The target is an archaeal adenylate kinase.

Target sequence: MLITITGTPGTGKTHIAKKLKNFKYFDLNGFIKKNKLFYKYDKKDMTYDVDVKKIRSLNKRFSKYLDKEKNALLKRHYDKSIDLKTLQDLLKHSSGIIIDSHLSHYLKSDLCILVKSDIKNIKKRLEKRDYAEKKIQDNIQSEIFDICLEEAVREKNNIVILKN

Starting minibinder: MEEFRRAIRKRVRRLIELLIKFAKSGDERYEKEIDKVLREILELIEADEEYYDDYVREARRVFRENFPEIRSGSFIRLLSNYI

In silico complex, binder last:
């Protein structure tokens, strides 16, 4: 089963992904940086500009994990936000890979977990990282206006919303 | 509470105007104005913890209702392509 976990940086995606122990963890952001799959590095903001086409091209790497039967079963349970325990119960008999990035919703998957959090918690977590102020503010903007959700919907993902 | 909701609505509408102008021109001066308006919206949302969820909901509602380009996807690249 191929799972993506997305959400604004600072929502706790990585923490949640690692609690899904039946799934192999894959750090997509780390992979992009290590393999130089970005077209621009902004020194001022200390950010990497990523081409969505390059993200989509990575699907071949994960296509063996796709399971259309699991995808079909999980769609019937997608209509409101859930907690972590409910998500763990939903996935307790499944295995595969979980791909962690706030851009992972550009990958084709069987399930897209969208993590949401209160803006105050996101801001607090990002201030503990070594992010430039503009990067922190861009991420707060994305959460205020549900950008990850809108992108995930546009990419026709099978979405489950998890409030953390 | 109604005063803060009105202030949030006004600033979200200004944000949408700036986003459209920035998308058409690429002028980085609009980017600085966008950053300022976003700080103002965040300050208003965080003004009272009791109404936090209500203020976020108001901001999202106005944004979705008044920015048809979000549904087309053309502006999303302006907000989110960073790691």
């Amino acid at each position: 089963m191929l799972i993506t976990i997305t959400g604004t940086p600072g929502t706790g995606k990585t923490h949640i992904a690692k609690k899904l122990k039946n799934f192999k963890y894959f750090d997509l952001n780390g992979f992009i940086k290590k393999n130089k799959l970005f077209y621009k590095y902004d020194k001022k903001d200390m950010t990497y500009d990523v081409d969505v086409k390059k993200i989509r091209s990575l699907n071949k790497r994960f296509s063996k994990y796709l399971d259309k039967e699991k995808n079909a079963l999980l769609k019937r349970h997608y209509d409101k936000s859930i907690d972590l325990k409910t998500l763990q119960d939903l996935l307790k008999h499944s295995s595969g890979i979980i791909i962690d990035s706030h851009l992972s919703h550009y990958l084709k998957s069987d399930l897209c977990i969208l993590v949401k959090s209160d803006i105050k918690n996101i801001k607090k977590r990002l201030e503990k990282r070594d992010y430039a102020e503009k990067k922190i503010q861009d991420n707060i903007q994305s959460e205020i206006f549900d950008i990850c959700l809108e992108e995930a919907v546009r990419e026709k993902n099978n979405i489950v919303i998890l409030k953390n | 509470m109604e005063e803060f909701r009105r202030a949030i609505r006004k600033r979200v509408r200004r944000l949408i105007e700036l986003l459209i102008k920035f998308a058409k021109s690429g002028d980085e001066r609009y980017e600085k104005e966008i950053d300022k308006v976003l700080r103002e919206i965040l300050e208003l949302i965080e003004a009272d913890e009791e109404y936090y969820d209500d203020y976020v909901r108001e901001a999202r509602r106005v944004f979705r209702e008044n920015f048809p380009e979000i549904r087309s996807g053309s502006f999303i690249r302006l907000l989110s392509n960073y790691i």

All structures and outcomes here are a model's predictions, plausible but untested by experiment.

Round 1. What do E46F, R71F and N81H do to the starting binder? Its Glu46, in helix 2, grazes target Ile119, Lys120 and Lys123, while its Arg71 and Asn81 form backbone hydrogen bonds with target Arg154 and Val50, respectively.

Prediction: Predicted affinity increases greatly, and this design becomes the baseline. In a shifted pose, binder Phe46 packs against target Ile119, Lys123 and Ile140, Phe71 meets target Glu150, and His81 has no steady partner. Covering the isoleucines with a ring plausibly helps, though no mutation is tested alone here.

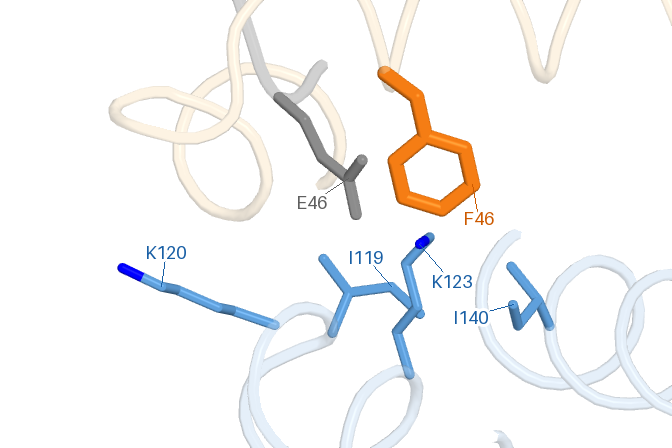
E46F beside target Ile119, Lys120, Lys123 and Ile140, with the old side chain gray, the new one orange and target residues blue. Throughout, dashed lines are the polar contacts of just the one model drawn; the description keeps to bonds found in a majority of the models.

Round 2. Binder Phe75, in helix 4, has no steady target contact. How does F75Q fare?

Prediction: It ranks worse. Gln75 finds no partner either, but the pose shifts and binder Phe46 loses target Lys123 and Ile140. The harm may be indirect.

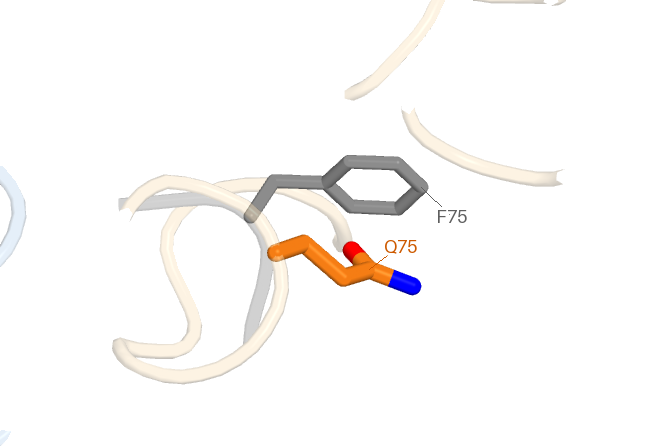
F75Q, with the old binder laid onto the new pose and no target residue near enough to draw.

Round 3. What follows from L15I, F46Y and F63L? Binder Leu15 and Phe63 rest on target Phe145, Phe63 also touches Ile144, and Phe46 covers the target's Ile119 patch.

Prediction: The design ranks far worse, with no reliable pose. Reshaped nonpolar contacts or the added hydroxyl could be responsible.

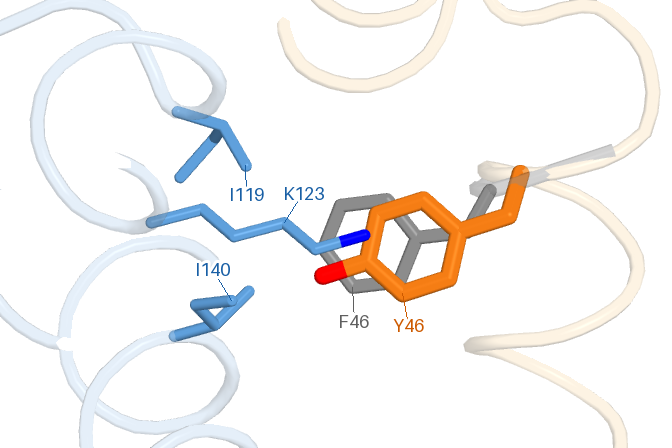
F46Y with target Ile119, Lys123 and Ile140.

Round 4. Binder Phe71 and Ile76 lie against target Glu150, and Phe46 against the Ile119 patch. What about F46I, F71G and I76L?

Prediction: Predicted affinity decreases sharply, and the model cannot place the binder confidently. Losing two rings may cost packing, and glycine may loosen helix 4.

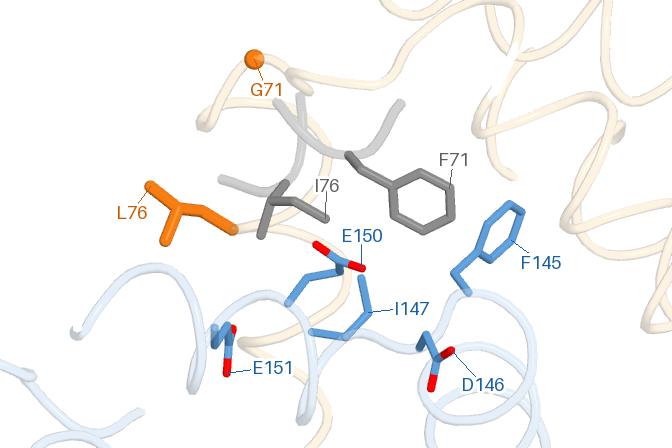
I76L and F71G, laid onto the earlier pose, with target Phe145, Asp146, Ile147, Glu150 and Glu151.

Round 5. Binder Ile45, in helix 2, packs against target Ile144. What is the effect of I45F?

Prediction: The mutation is predicted to be very harmful, leaving no dependable pose. The ring is probably the wrong shape for this spot.

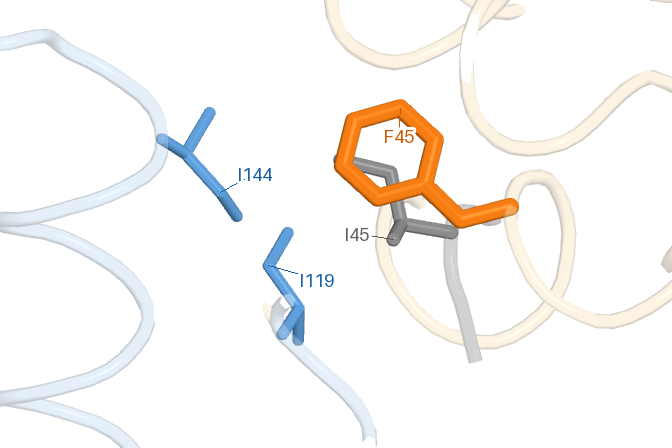
I45F with target Ile119 and Ile144.

Round 6. How do L42T, R64K and P68D compare with the baseline? Binder Leu42 touches target Gln137 and Gln141, Arg64 forms salt bridges with target Asp146 and Glu150, and the loop residue Pro68 has no steady contact.

Prediction: The trio ranks better and becomes the baseline. Thr42 only brushes the target, Lys64 keeps the Asp146 bridge, and Asp68 stays free. The pose shifts, bringing binder Val12 and Ile41 onto target Phe145. That packing may explain the gain, but no single mutation can be credited.

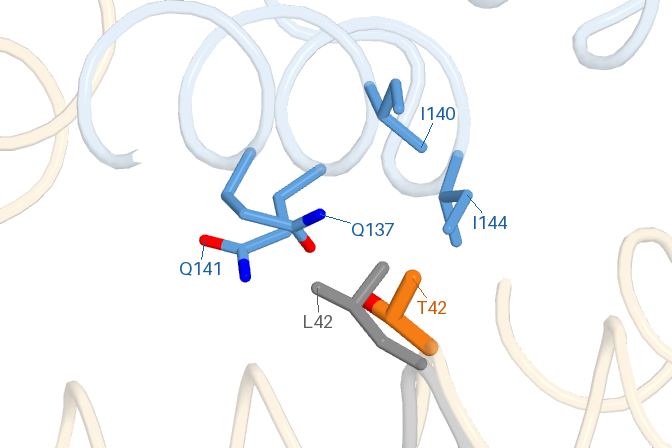
L42T with target Gln137, Ile140, Gln141 and Ile144.

Round 7. What happens with E49W, R60S and L79H? Binder Glu49 pairs with target Lys120, and Leu79 packs against target Asp138, Gln141 and Ser142. Binder Arg60, in helix 3, bridges to target Asp146 and hydrogen-bonds to the backbone of Glu143 and Ile144.

Prediction: Predicted affinity falls steeply, and no convincing pose emerges. Three contact sites change together, so the cause is unclear.

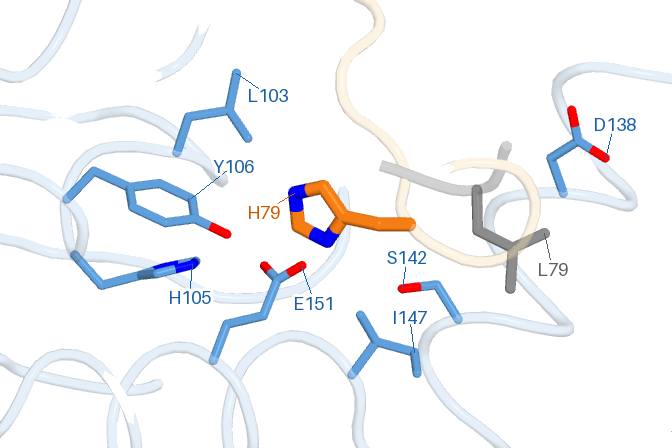
L79H with target Leu103, His105, Tyr106, Asp138, Ser142, Ile147 and Glu151.

Round 8. Binder Phe46 packs against target Ile119, Lys123 and Ile140. How does F46H alone fare?

Prediction: It ranks far worse. His46 holds no steady contact, and binder Ile45 loses target Ile144. This patch seems to want a large nonpolar ring, which the smaller, more polar histidine cannot supply.

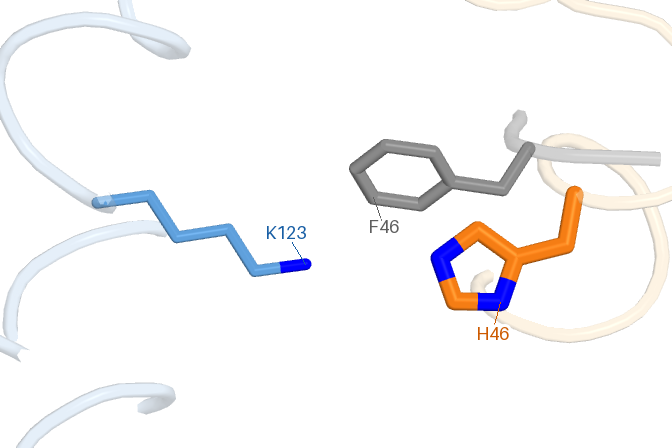
F46H near target Lys123, with the old binder laid onto the new pose.

Round 9. What do D35M, D53N and F71E do? Binder Asp35 pairs with target Lys134 near the like-charged Asp138, Asp53 sits near target Asp118, and Phe71 now rests on target Arg154.

Prediction: The set is predicted to be strongly harmful. Met35 hardly reaches the target, Asn53 and Glu71 have no steady partners, and binder Val12, Leu38 and Ile41 leave target Phe145. The lost packing and salt bridge apparently outweigh any relief from repulsion.

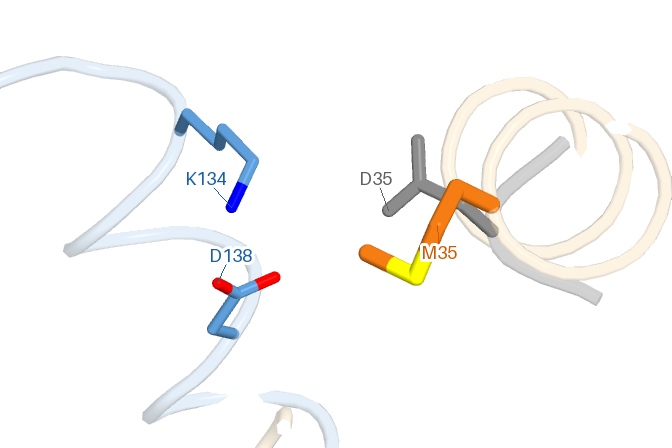
D35M with target Lys134 and Asp138.

Round 10. What does I45L do where binder Ile45 meets target Ile144?

Prediction: Predicted affinity decreases greatly. Leu45 still touches Ile144, and only binder Val12's contact with target Phe145 is lost, so the contacts explain little. Together with I45F, this suggests that isoleucine's particular shape matters.

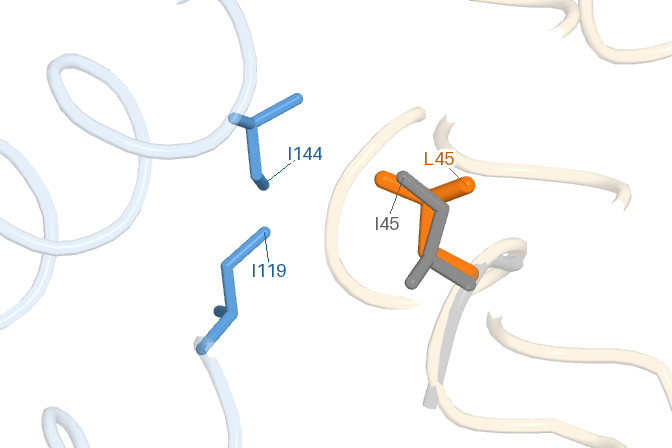
I45L with target Ile119 and Ile144.

Round 11. Binder Leu38 packs against target Gln141 and Phe145, Ala59 skims target Ile144 and Phe145, and Phe71 touches target Arg154. What comes of L38Y, A59Y and F71R?

Prediction: The design ranks far worse and has no trustworthy pose. Two tyrosines may crowd Phe145, and Arg71 may repel Arg154.

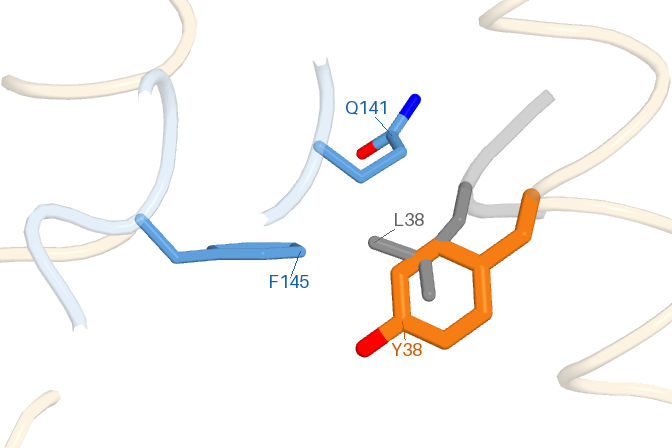
L38Y with target Gln141 and Phe145.

Round 12. How about D35Q, F63L and I83S? Binder Asp35 pairs with target Lys134, and Phe63 touches target Phe145. The binder's last residue, Ile83, nestles among target Asn29, Ile32, Lys33, Tyr48, Val50 and His102.

Prediction: These mutations are predicted to be very harmful. Leu63 keeps its contact, but Gln35 loses the salt bridge, Ser83 makes only glancing contacts, and the tail's backbone bonds to target Tyr48 and Val50 disappear. Serine is probably too small and polar to anchor the tail.

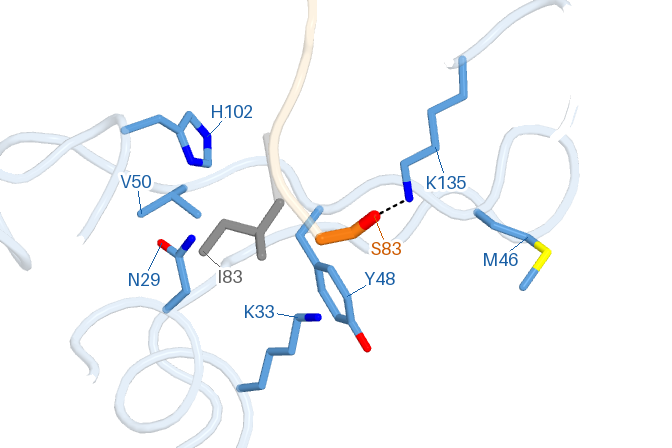
I83S with target Asn29, Lys33, Met46, Tyr48, Val50, His102 and Lys135.

Round 13. What results from R60P, D68R and F71E? Binder Arg60 bonds to target Glu143, Ile144 and Asp146, Asp68 has no steady partner, and Phe71 lies on target Arg154.

Prediction: Predicted affinity decreases. None of the new residues holds a contact, and the pose shifts. Proline cannot donate hydrogen bonds and may distort helix 3.

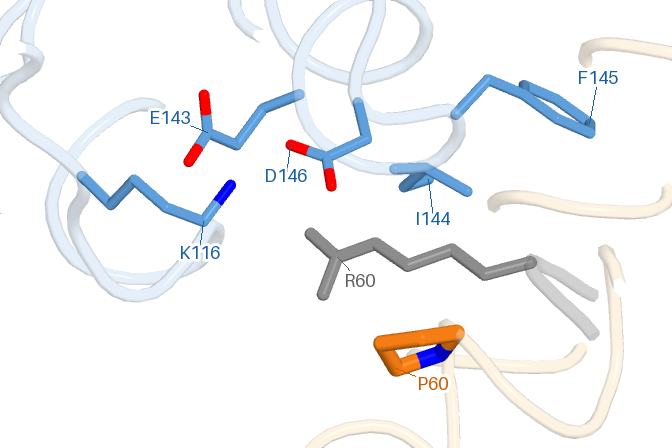
R60P with target Lys116, Glu143, Ile144, Phe145 and Asp146.

Round 14. Binder Leu15 touches target Phe145, Leu78 grazes target Asp138, and Ile83 fills the pocket by target Ile32 and Val50. What do L15M, L78P and I83L do?

Prediction: Together they rank far worse. Met15 keeps its contact, and Pro78 brushes target Ile147 and Glu151. Leu83 stays in the pocket but loses target His102 and the backbone bond to Tyr48. A less secure tail or a proline in helix 4 could be the cause.

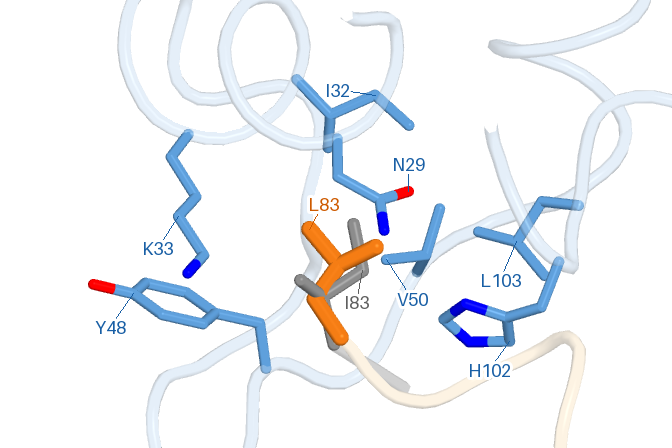
I83L with target Asn29, Ile32, Lys33, Tyr48, Val50, His102 and Leu103.

Round 15. In the current baseline, binder Phe75 packs against target Ile147. How does F75P fare?

Prediction: It is predicted to be roughly harmless, and the baseline stays. Pro75 has no steady contact, and binder Ile76 and Leu79 lose some packing. The contacts do not explain why proline is tolerated when glutamine, in an earlier baseline, is not.

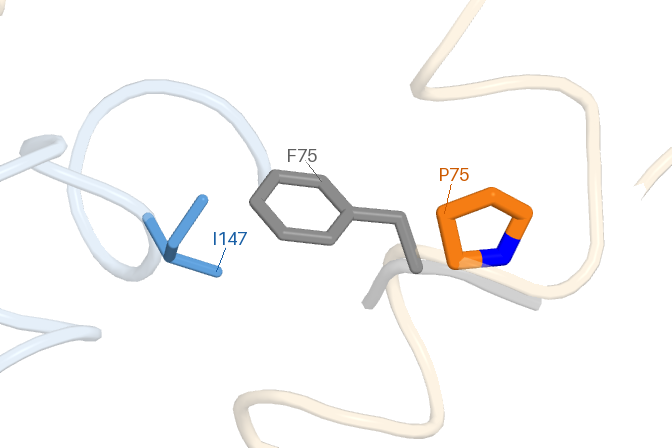
F75P with target Ile147.

Round 16. What is the effect of E49Y, Y52D and I76W? Binder Glu49 pairs with target Lys120, Tyr52 hydrogen-bonds to target Asp118 and covers Ile119 and Lys120, and Ile76 touches target Ile147 and Glu151.

Prediction: Predicted affinity drops markedly. Trp76 packs against target Phe145 and Ile147, but Tyr49 only skims Lys120 and Asp52 has no steady contact. Stripping the target's Asp118 to Lys120 stretch of partners is a likely cost.

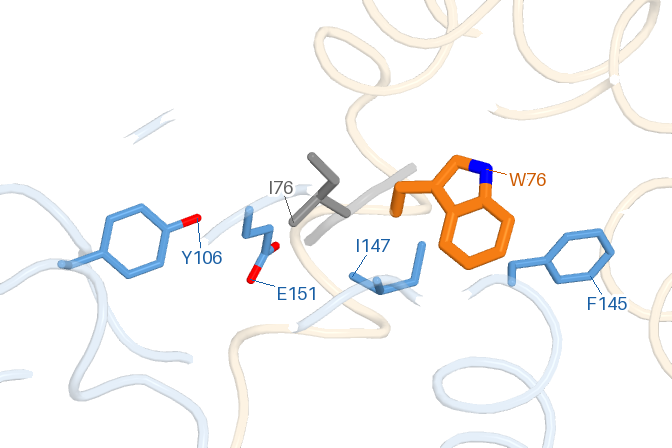
I76W with target Tyr106, Phe145, Ile147 and Glu151.

Round 17. Binder Arg60 bridges to target Asp146, bonds to the backbone of Glu143 and Ile144, and sits near the like-charged Lys116. What does R60Q do?

Prediction: It ranks better and becomes the baseline. Gln60 keeps only the hydrogen bond to Ile144, while binder Glu69 gains a salt bridge with target Arg154. Glutamine may avoid repulsion from Lys116 while still reaching the backbone, which the shorter serine and proline probably cannot do.

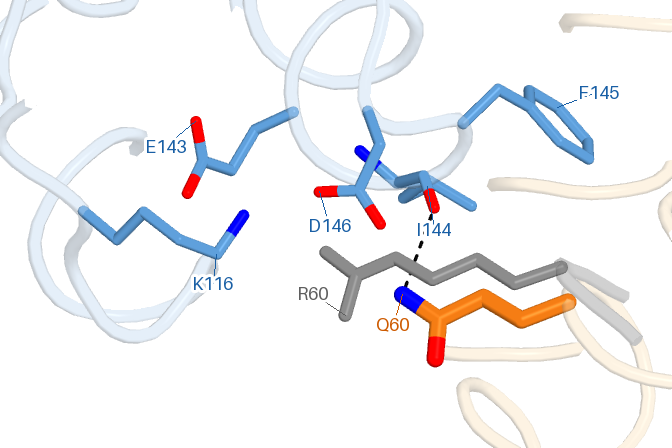
R60Q with target Lys116, Glu143, Ile144, Phe145 and Asp146.

The best design carries L42T, E46F, R60Q, R64K, P68D, R71F and N81H. It ranks far better than the start, and its interface is predicted with confidence.

Final sequence: MEEFRRAIRKRVRRLIELLIKFAKSGDERYEKEIDKVLREITELIFADEEYYDDYVREAQRVFKENFDEIFSGSFIRLLSHYI

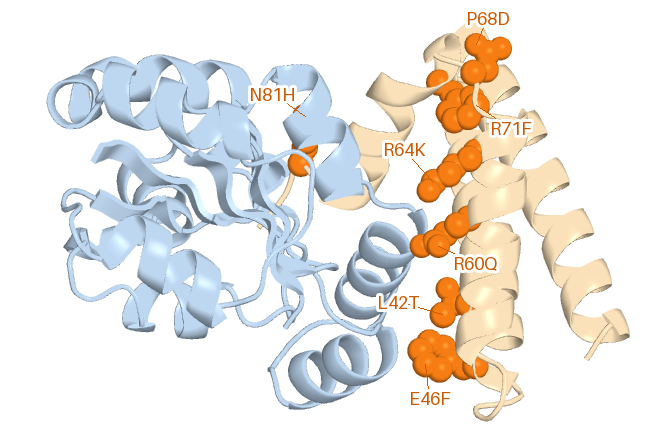
The final complex, with the target pale blue, the binder pale orange and the side chains that differ from the start as orange spheres.

The predictions favor a binder that surrounds target Phe145 with nonpolar side chains (Leu15, Leu38, Ile41 and Phe63), sets Ile45 against target Ile144, and covers target Ile119 and Lys120 with the rings of Phe46 and Tyr52. Single mutations give the firmest evidence: isoleucine at binder position 45, phenylalanine at 46 and neutral glutamine at 60. Combined mutations suggest keeping binder Ile76 and Leu79 against target Ile147, and Ile83 beside target Ile32 and Val50, with the tail bonded to the target's strand backbone.

The predictions disfavor leucine or phenylalanine at binder position 45, histidine at 46 and glutamine at 75. Less certainly, they argue against extra bulk at 38 and 59 and small polar residues at 52 and 83.